# Side-chain changes in a minibinder against ribonuclease VapC 2

Target, probable ribonuclease VapC 2 from Alphaproteobacteria (possibly one domain of the protein): MVSDSALLDTNIIVDYLNSVPEGREEFERYGNPCISIVTWMEVLVGVPPHLAAATREFLNALNIVALDDAVAERAVALRQRHKMKLPE

Starting binder, 75 residues: MIKEKIEKLLKEIKKEDPEAYNDLQWFSALTKFAKKKGKIDKIEETYEEYKEGIKNESKKIAEAAKLIYEDVLNN

The two are predicted to dock like this:
């Protein structure tokens, strides 16, 4: 996905916050950067002490994906479509 | 001018206090993101939070933070 959603892992978020050019490129590549709740937690564990509130607001401005429910619902829908279309 | 001064200070801080350097990069990224979202109040709040945390520390770190804040506000 070039201009859509992407689930970014922890190292990309940390690289972005550390102003690493490659992290900025990857973070800004997608129109809808997403993170898991695990990434949210991992970044906050490593937060500089005097930037905790600002970092929390940054992370909460991203799309935080519930891994199990959203992925499971999409997988079920996709499998149902493929079953219906495979005879074609 | 101001960007060159910031870069010079950051190079010095990176050598002297790598943790402070990383904190300043984090601060820079957060303020730029807030600016991109049009949230001037959040830029100010972020700066005040950071400034309070480095109070009574290095003058050099405090100057770098101030210059970054001013650069973000003016660009």
């Amino acid at each position: 996905m070039v201009s859509d959603s992407a689930l970014l892992d922890t190292n990309i978020i940390v690289d972005y916050l550390n102003s690493v050019p490659e992290g900025r490129e990857e973070f800004e590549r997608y129109g809808n950067p997403c993170i898991s709740i695990v990434t949210w937690m991992e970044v906050l564990v490593g937060v500089p002490p005097h930037l905790a509130a600002a970092t929390r607001e940054f992370l909460n401005a991203l799309n935080i994906v519930a891994l199990d429910d959203a992925v499971a619902e999409r997988a079920v829908a996709l499998r149902q479509r493929h079953k219906m279309k495979l005879p074609e | 001018m101001i960007k060159e001064k910031i870069e010079k200070l950051l190079k010095e801080i990176k050598k002297e206090d790598p943790e402070a350097y990383n904190d300043l990069q984090w601060f820079s990224a957060l303020t730029k993101f807030a600016k991109k979202k049009g949230k001037i109040d959040k830029i100010e709040e972020t700066y005040e939070e950071y400034k309070e945390g480095i109070k009574n520390e290095s003058k050099k770190i405090a100057e770098a933070a101030k210059l970054i804040y001013e650069d973000v506000l003016n660009n």

The site is a largely helical surface with a hydrophobic middle formed by target L17, V43, V47, L51, A54 and F58. Around it lie target Y16, N18, S19, P48, H50 and E57. The binder meets this surface with its second and third helices. Every structure and binding outcome here is a computer prediction, not a measurement.

1. The D23Y, L30V variant shows far poorer predicted binding than the starting design. In helix 2 of the binder, D23 rests against target P48, while L30 lies among target L17, L51, A54, T55 and F58. The variant has no reliable modelled position on the target, so its contacts cannot be read. Valine is shorter than leucine and less suited to a helix, but the bulky tyrosine could also be responsible. The starting design is kept.

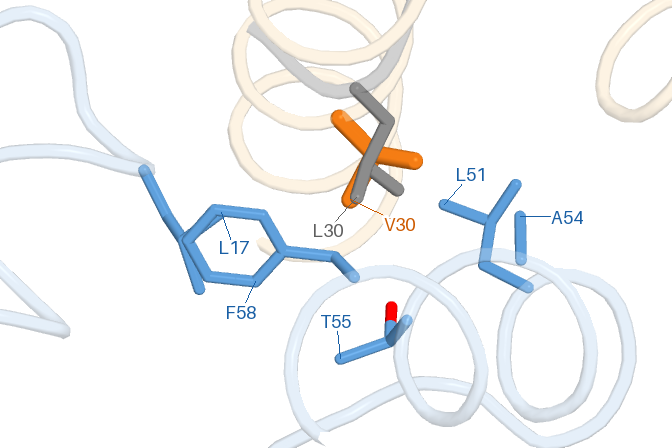
Binder change L30V beside target L17, L51, A54, T55 and F58, with the old side chain gray, the new one orange and target residues blue, as in all the close-ups. The close-ups each come from a single predicted structure, whose polar contacts are dashed; the description keeps to bonds found in a majority of the models.

2. The predicted outcome for L30F with F33K, compared with the starting design, is a large loss. Again the model cannot place the binder with confidence. Binder F33, one helical turn beyond L30, originally covers target F27, F58 and A61. Lysine would bring a charge to that nonpolar patch, and a rigid ring at position 30 may crowd the space that leucine fills. Neither change is kept.

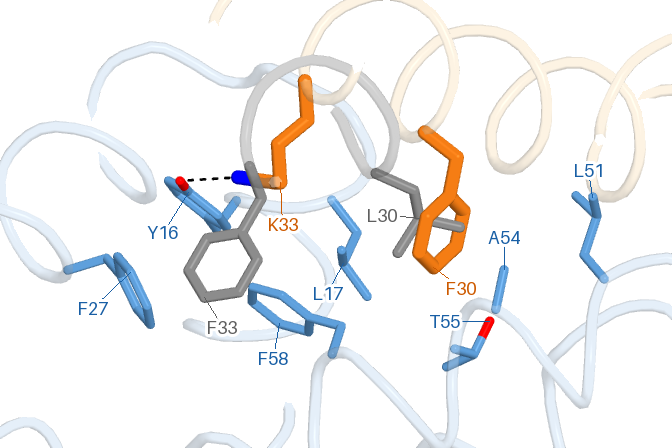
Binder changes L30F and F33K near target L17, F27, L51 and F58.

3. Predicted affinity for the A29S, K42L variant goes up. Binder A29 only packs against target L17. Serine preserves that contact and adds hydrogen bonds to target S19 and the backbone of Y16 and L17, while binder Q25 gains a hydrogen bond to S19. In helix 3, leucine gives up the salt bridge from K42 to target E57 but still lies against that residue. A small hydroxyl finding several partners is the likelier source of the gain, although the changes are not separated. This becomes the best design so far.

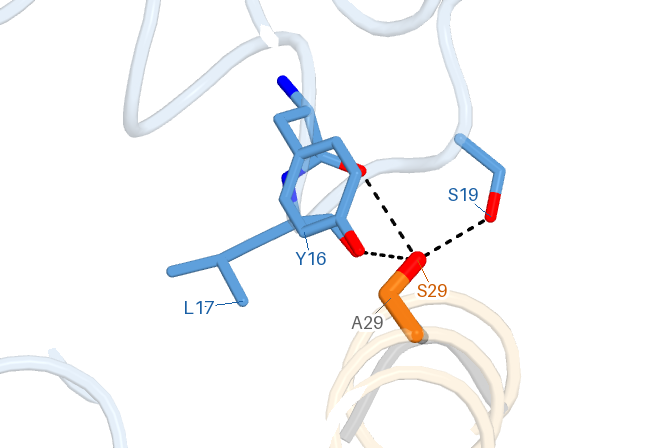
Binder change A29S beside target Y16, L17 and S19.

4. With W26I and Y50M, the binder is predicted to be about on par with design 3. Binder W26 touches target L17, N18, V43, V47, P48, L51 and T55, and hydrogen-bonds to T55 and the L17 backbone. Isoleucine reaches only L51, which binder position 50 touches as either tyrosine or methionine. Binder Q25 also loses target S19, and at target H50 a hydrogen bond from binder D23 replaces one from G53. The contacts do not explain why so much can be lost at so little cost. Design 3 is retained.

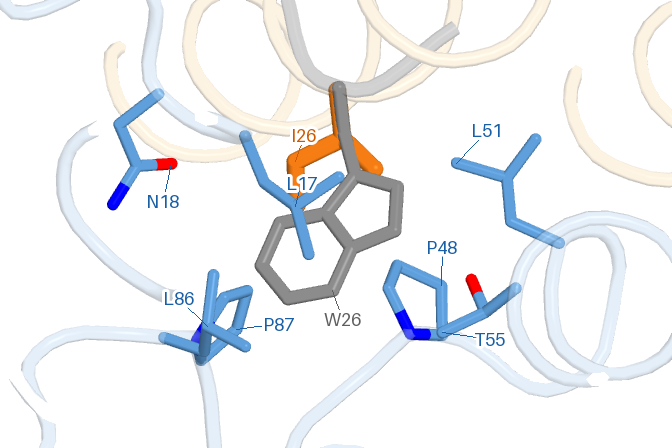
Binder change W26I near target L17, N18, P48, L51 and T55.

5. Owing to D23Y and L42H together, the modelled complex weakens greatly. Tyrosine lies against target P48 as aspartate does, and histidine adds a hydrogen bond to target E57 while keeping leucine's contact with it. These contacts offer no reason for the loss. D23Y also appears in design 1, which casts suspicion on a large ring there without isolating it. Both changes are dropped.

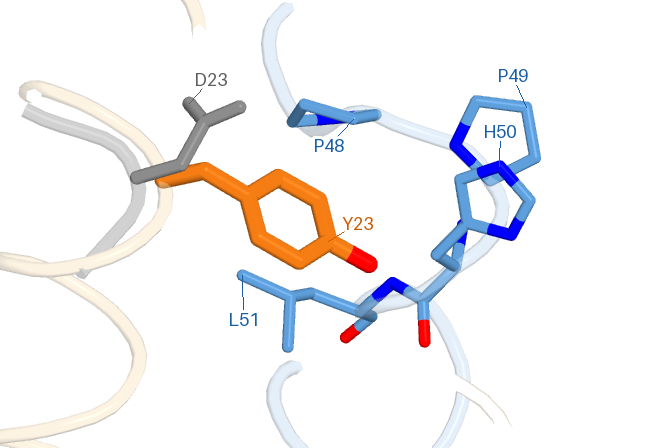
Binder change D23Y near target P48, P49, H50 and L51.

6. The A34F, I43V variant shows better predicted binding than design 3. Binder A34, in helix 2, makes no lasting contact with the target, whereas phenylalanine reaches target A54, E57 and F58. Position 43, in helix 3, stays out of the interface with either side chain. The gain probably comes from the ring extending the nonpolar face formed by binder L30 and F33, though an indirect effect of valine remains possible. This is now the best design so far, carrying A29S, A34F, K42L and I43V.

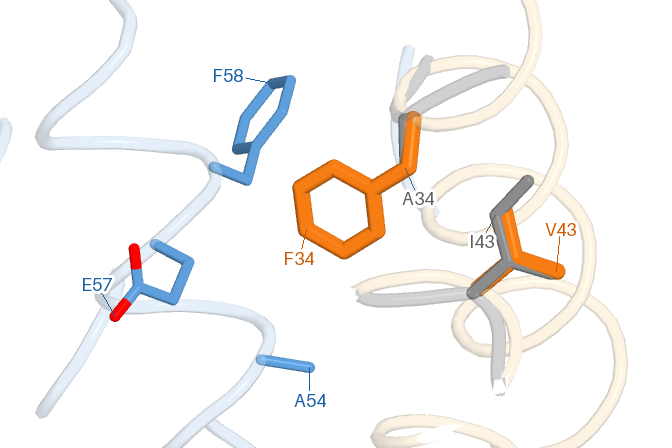
Binder changes A34F and I43V, with target A54, E57 and F58.

7. The predicted outcome for D23S with Q25R, measured against design 6, is a loss. Serine maintains the contact with target P48. Binder Q25 touches target N18 and S19 and hydrogen-bonds to S19, but arginine leaves S19 and bonds to the N18 backbone. Binder F33 picks up target Y16, while the backbone hydrogen bond between binder W26 and target L17 disappears. The longer side chain may unsettle this polar edge, although serine could contribute. Design 6 is retained.

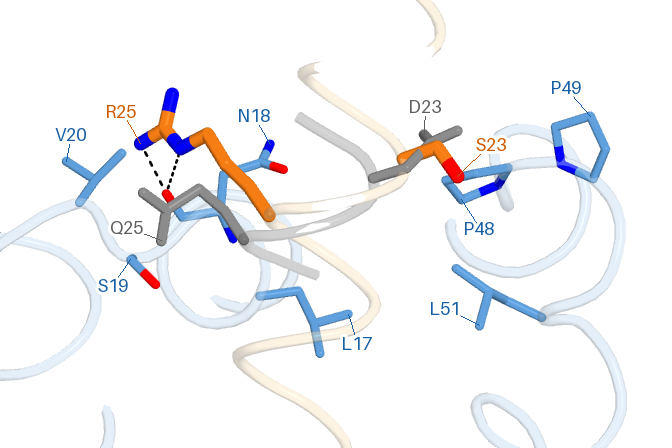
Binder changes Q25R and D23S near target L17, N18, S19 and P48.

8. Predicted affinity for the F33Q, E49Y variant goes down sharply. Glutamine at binder position 33 keeps target F58 and forms a hydrogen bond to Y16, but no longer covers target F27 or A61. Binder E49, in helix 3, by now only grazes target H50 and A53, and tyrosine only grazes H50. The likelier cause is the loss of the ring at position 33, for which one hydrogen bond seems poor compensation. The variant is set aside.

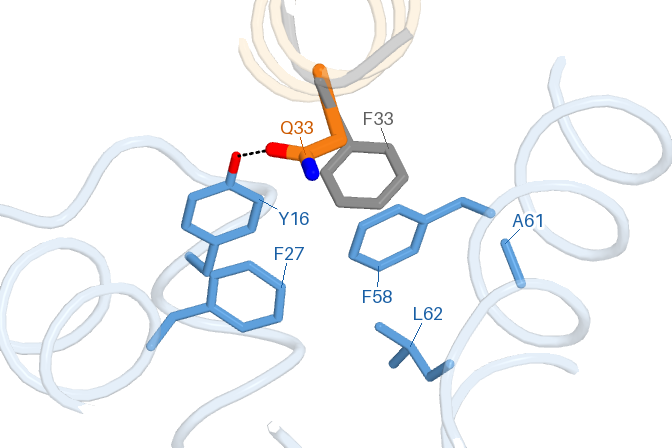
Binder change F33Q near target Y16, F27, F58 and A61.

9. With T31L and E49D, the binder is predicted to hold about as tightly as design 6. Binder position 31 lies in helix 2 but has no stable target contact as threonine or leucine. The shorter acid at position 49 gives up the faint contacts with target H50 and A53, which apparently contribute little. Neither change is carried forward.

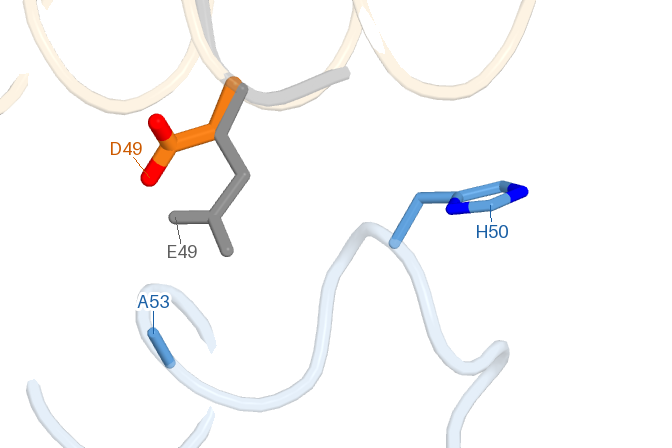
Binder change E49D near target H50 and A53.

10. With K8E and A62Q, the modelled complex stays about as strong as before. These positions are in binder helices 1 and 4, and neither engages the target before or after the change. Even a charge reversal seems to matter little away from the interface. Design 6 remains the best design so far.

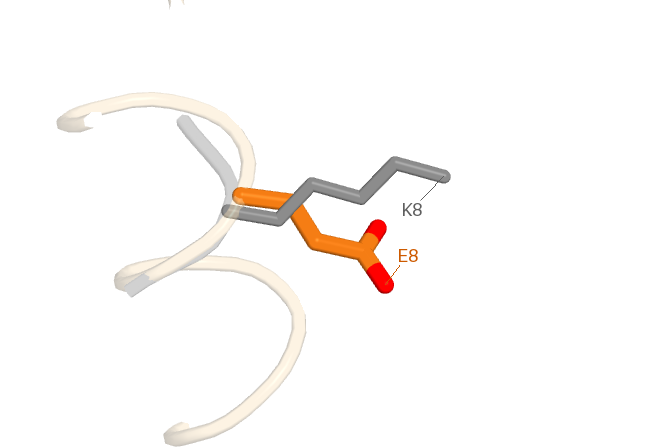
Binder change K8E, with no target residue near enough to be shown.

11. The E49D, K51A variant shows essentially unchanged predicted binding. Aspartate this time brushes target H50, and binder position 51, in helix 3, makes no lasting target contact as lysine or alanine. Together with design 9, this suggests that the length of the acid at position 49 is unimportant. The changes are not adopted.

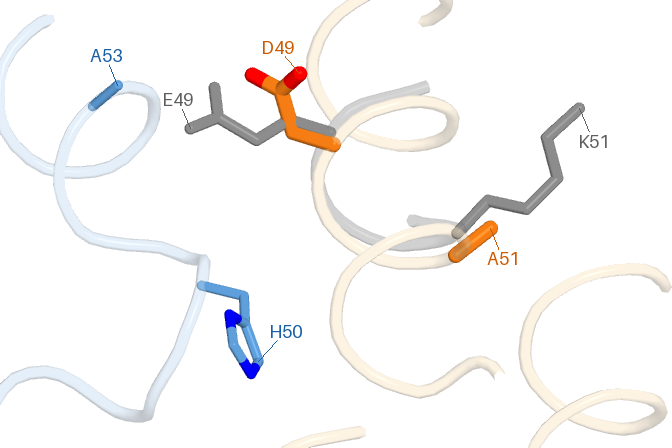
Binder changes E49D and K51A, with target H50 and A53.

12. The predicted outcome for F27K with L42Y, relative to design 6, is a large loss. Lysine still touches target L51, as binder F27 does, but brings a charge beside a hydrophobic residue. Tyrosine keeps the contact with target E57 and adds a hydrogen bond. Elsewhere, binder D23 and W26 lose target P48 and Q25 loses its bond to S19, while D23 gains target H50 and F33 gains L62. Helix 2 may be sitting differently. As in design 5, a ring at position 42 accompanies a loss, so lysine cannot take the blame alone. Both changes are dropped.

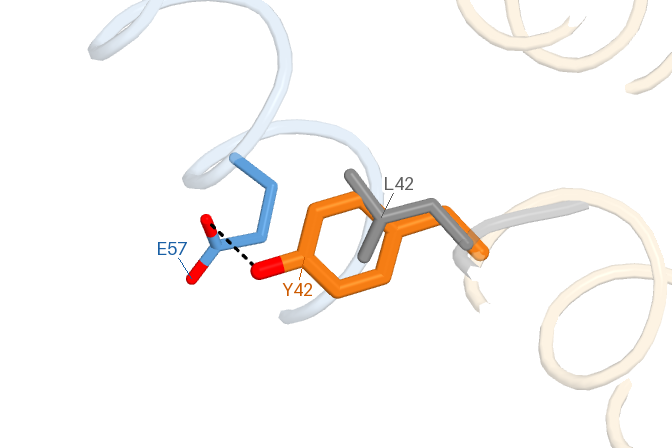
Binder change L42Y beside target E57.

13. Predicted affinity for the F33Y, L42G variant stays about the same. Tyrosine keeps target F27 and F58, losing only A61, which supports a preference for an aromatic ring at binder position 33. Glycine scarcely reaches target E57, so close packing from position 42 seems dispensable. Binder F34 loses target A54, binder E49 settles against target H50 and L51, and binder E45 approaches the like-charged E57. These shifts have little net effect, and design 6 is retained.

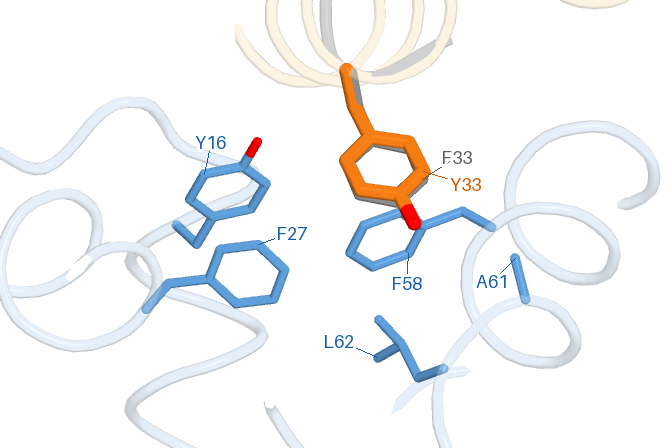
Binder change F33Y near target Y16, F27, F58 and A61.

14. With Q25H and E49A, the binder is predicted to be roughly level with design 6. Histidine reproduces the contacts of glutamine, touching target N18 and S19 and hydrogen-bonding to S19, the partner that arginine abandons in design 7. Alanine at binder position 49 just brushes target H50, suggesting that the charge there is unnecessary too. Neither change is carried forward.

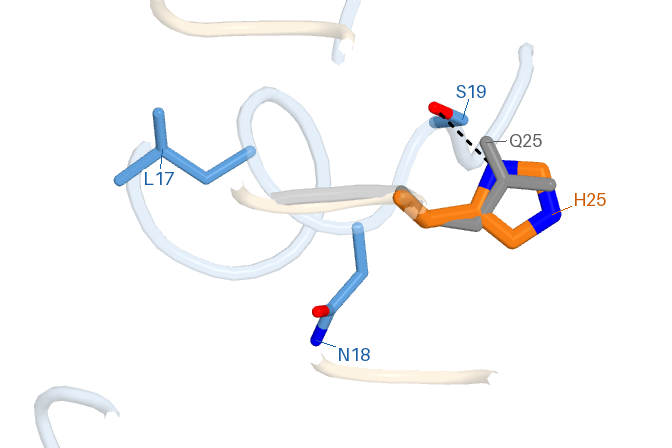
Binder change Q25H beside target L17, N18 and S19.

15. Owing to S29W and L30F together, the modelled complex weakens greatly. No dependable bound arrangement emerges. Tryptophan removes the hydroxyl that bonds near target Y16, L17 and S19, and it probably cannot fit where alanine and serine do. Phenylalanine again replaces the leucine facing target L17, L51 and F58. Designs 1, 2 and 15 all lose a clear binding position when L30 is replaced, although each has a second change. The variant is set aside.

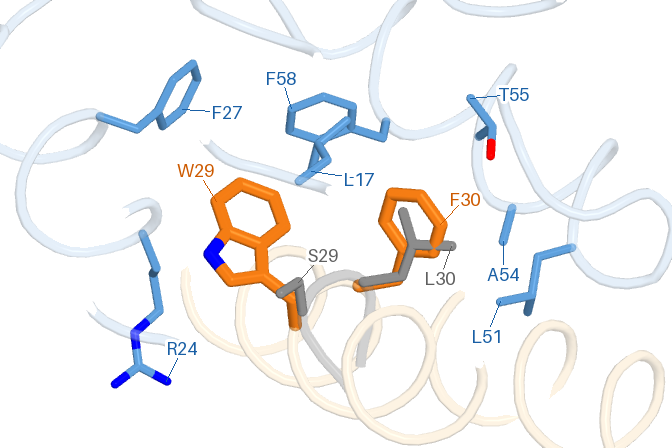
Binder changes L30F and S29W near target L17, L51, A54, T55 and F58.

16. The F34H, G53L variant shows far poorer predicted binding than design 6. Histidine still touches target E57 and F58, but trades packing on A54 for a hydrogen bond to its backbone. In helix 3, binder G53 makes a backbone hydrogen bond to target H50, whereas leucine simply presses against it. Binder Y50 moves from target L51 to H50, and W26 loses target V43 and its backbone bond to L17. Either a polar ring on the nonpolar patch or added bulk at position 53 could displace the binder. Neither change is kept.

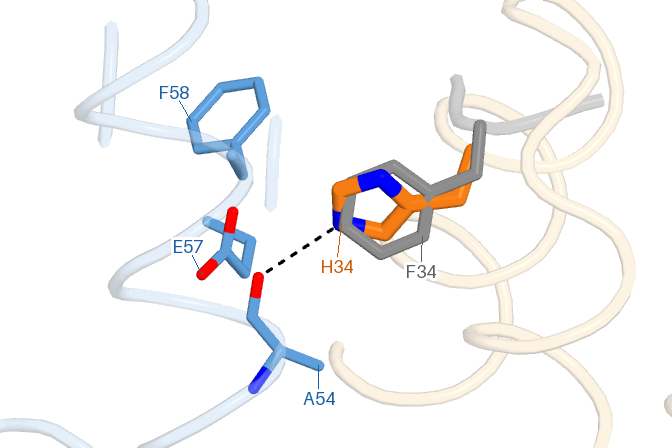
Binder change F34H beside target A54, E57 and F58.

Design 6 is the best overall. With A29S, A34F, K42L and I43V, it has a confidently modelled interface and is predicted to bind far better than the starting design.

Final binder: MIKEKIEKLLKEIKKEDPEAYNDLQWFSSLTKFFKKKGKIDLVEETYEEYKEGIKNESKKIAEAAKLIYEDVLNN

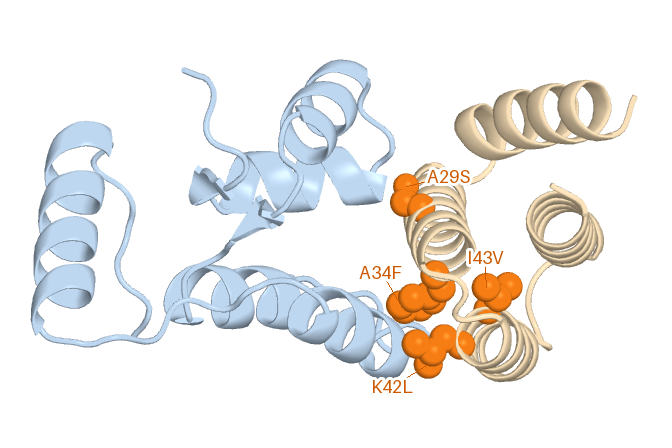
The whole final complex, with the target pale blue, the binder pale orange and the side chains that differ from the start as orange spheres.

The predictions favor a binder whose second helix presents a continuous nonpolar face: leucine at position 30 against target L17, L51 and F58, phenylalanine or tyrosine at 33 over target F27 and F58, and phenylalanine at 34 beside target A54, E57 and F58. Binder F27 adds cover for target L51. W26 makes extensive contacts, yet a design with isoleucine there fares about as well.

At the polar edge, the predictions favor a small serine at binder position 29, bonding to the backbone of target Y16 and L17, and glutamine or histidine at 25, bonding to target S19. In helix 3, glycine at 53 allows a backbone bond to target H50, and a salt bridge to target E57 appears unnecessary. Binder positions 8, 31, 51 and 62 tolerate the changes tried, and 49 accepts aspartate or alanine.

The changes to avoid, judged from paired changes throughout, are replacing L30, putting charged or strongly polar side chains at 27, 33 or 34, placing arginine at 25 or rings at 23 and 42, and adding bulk at 29 or 53.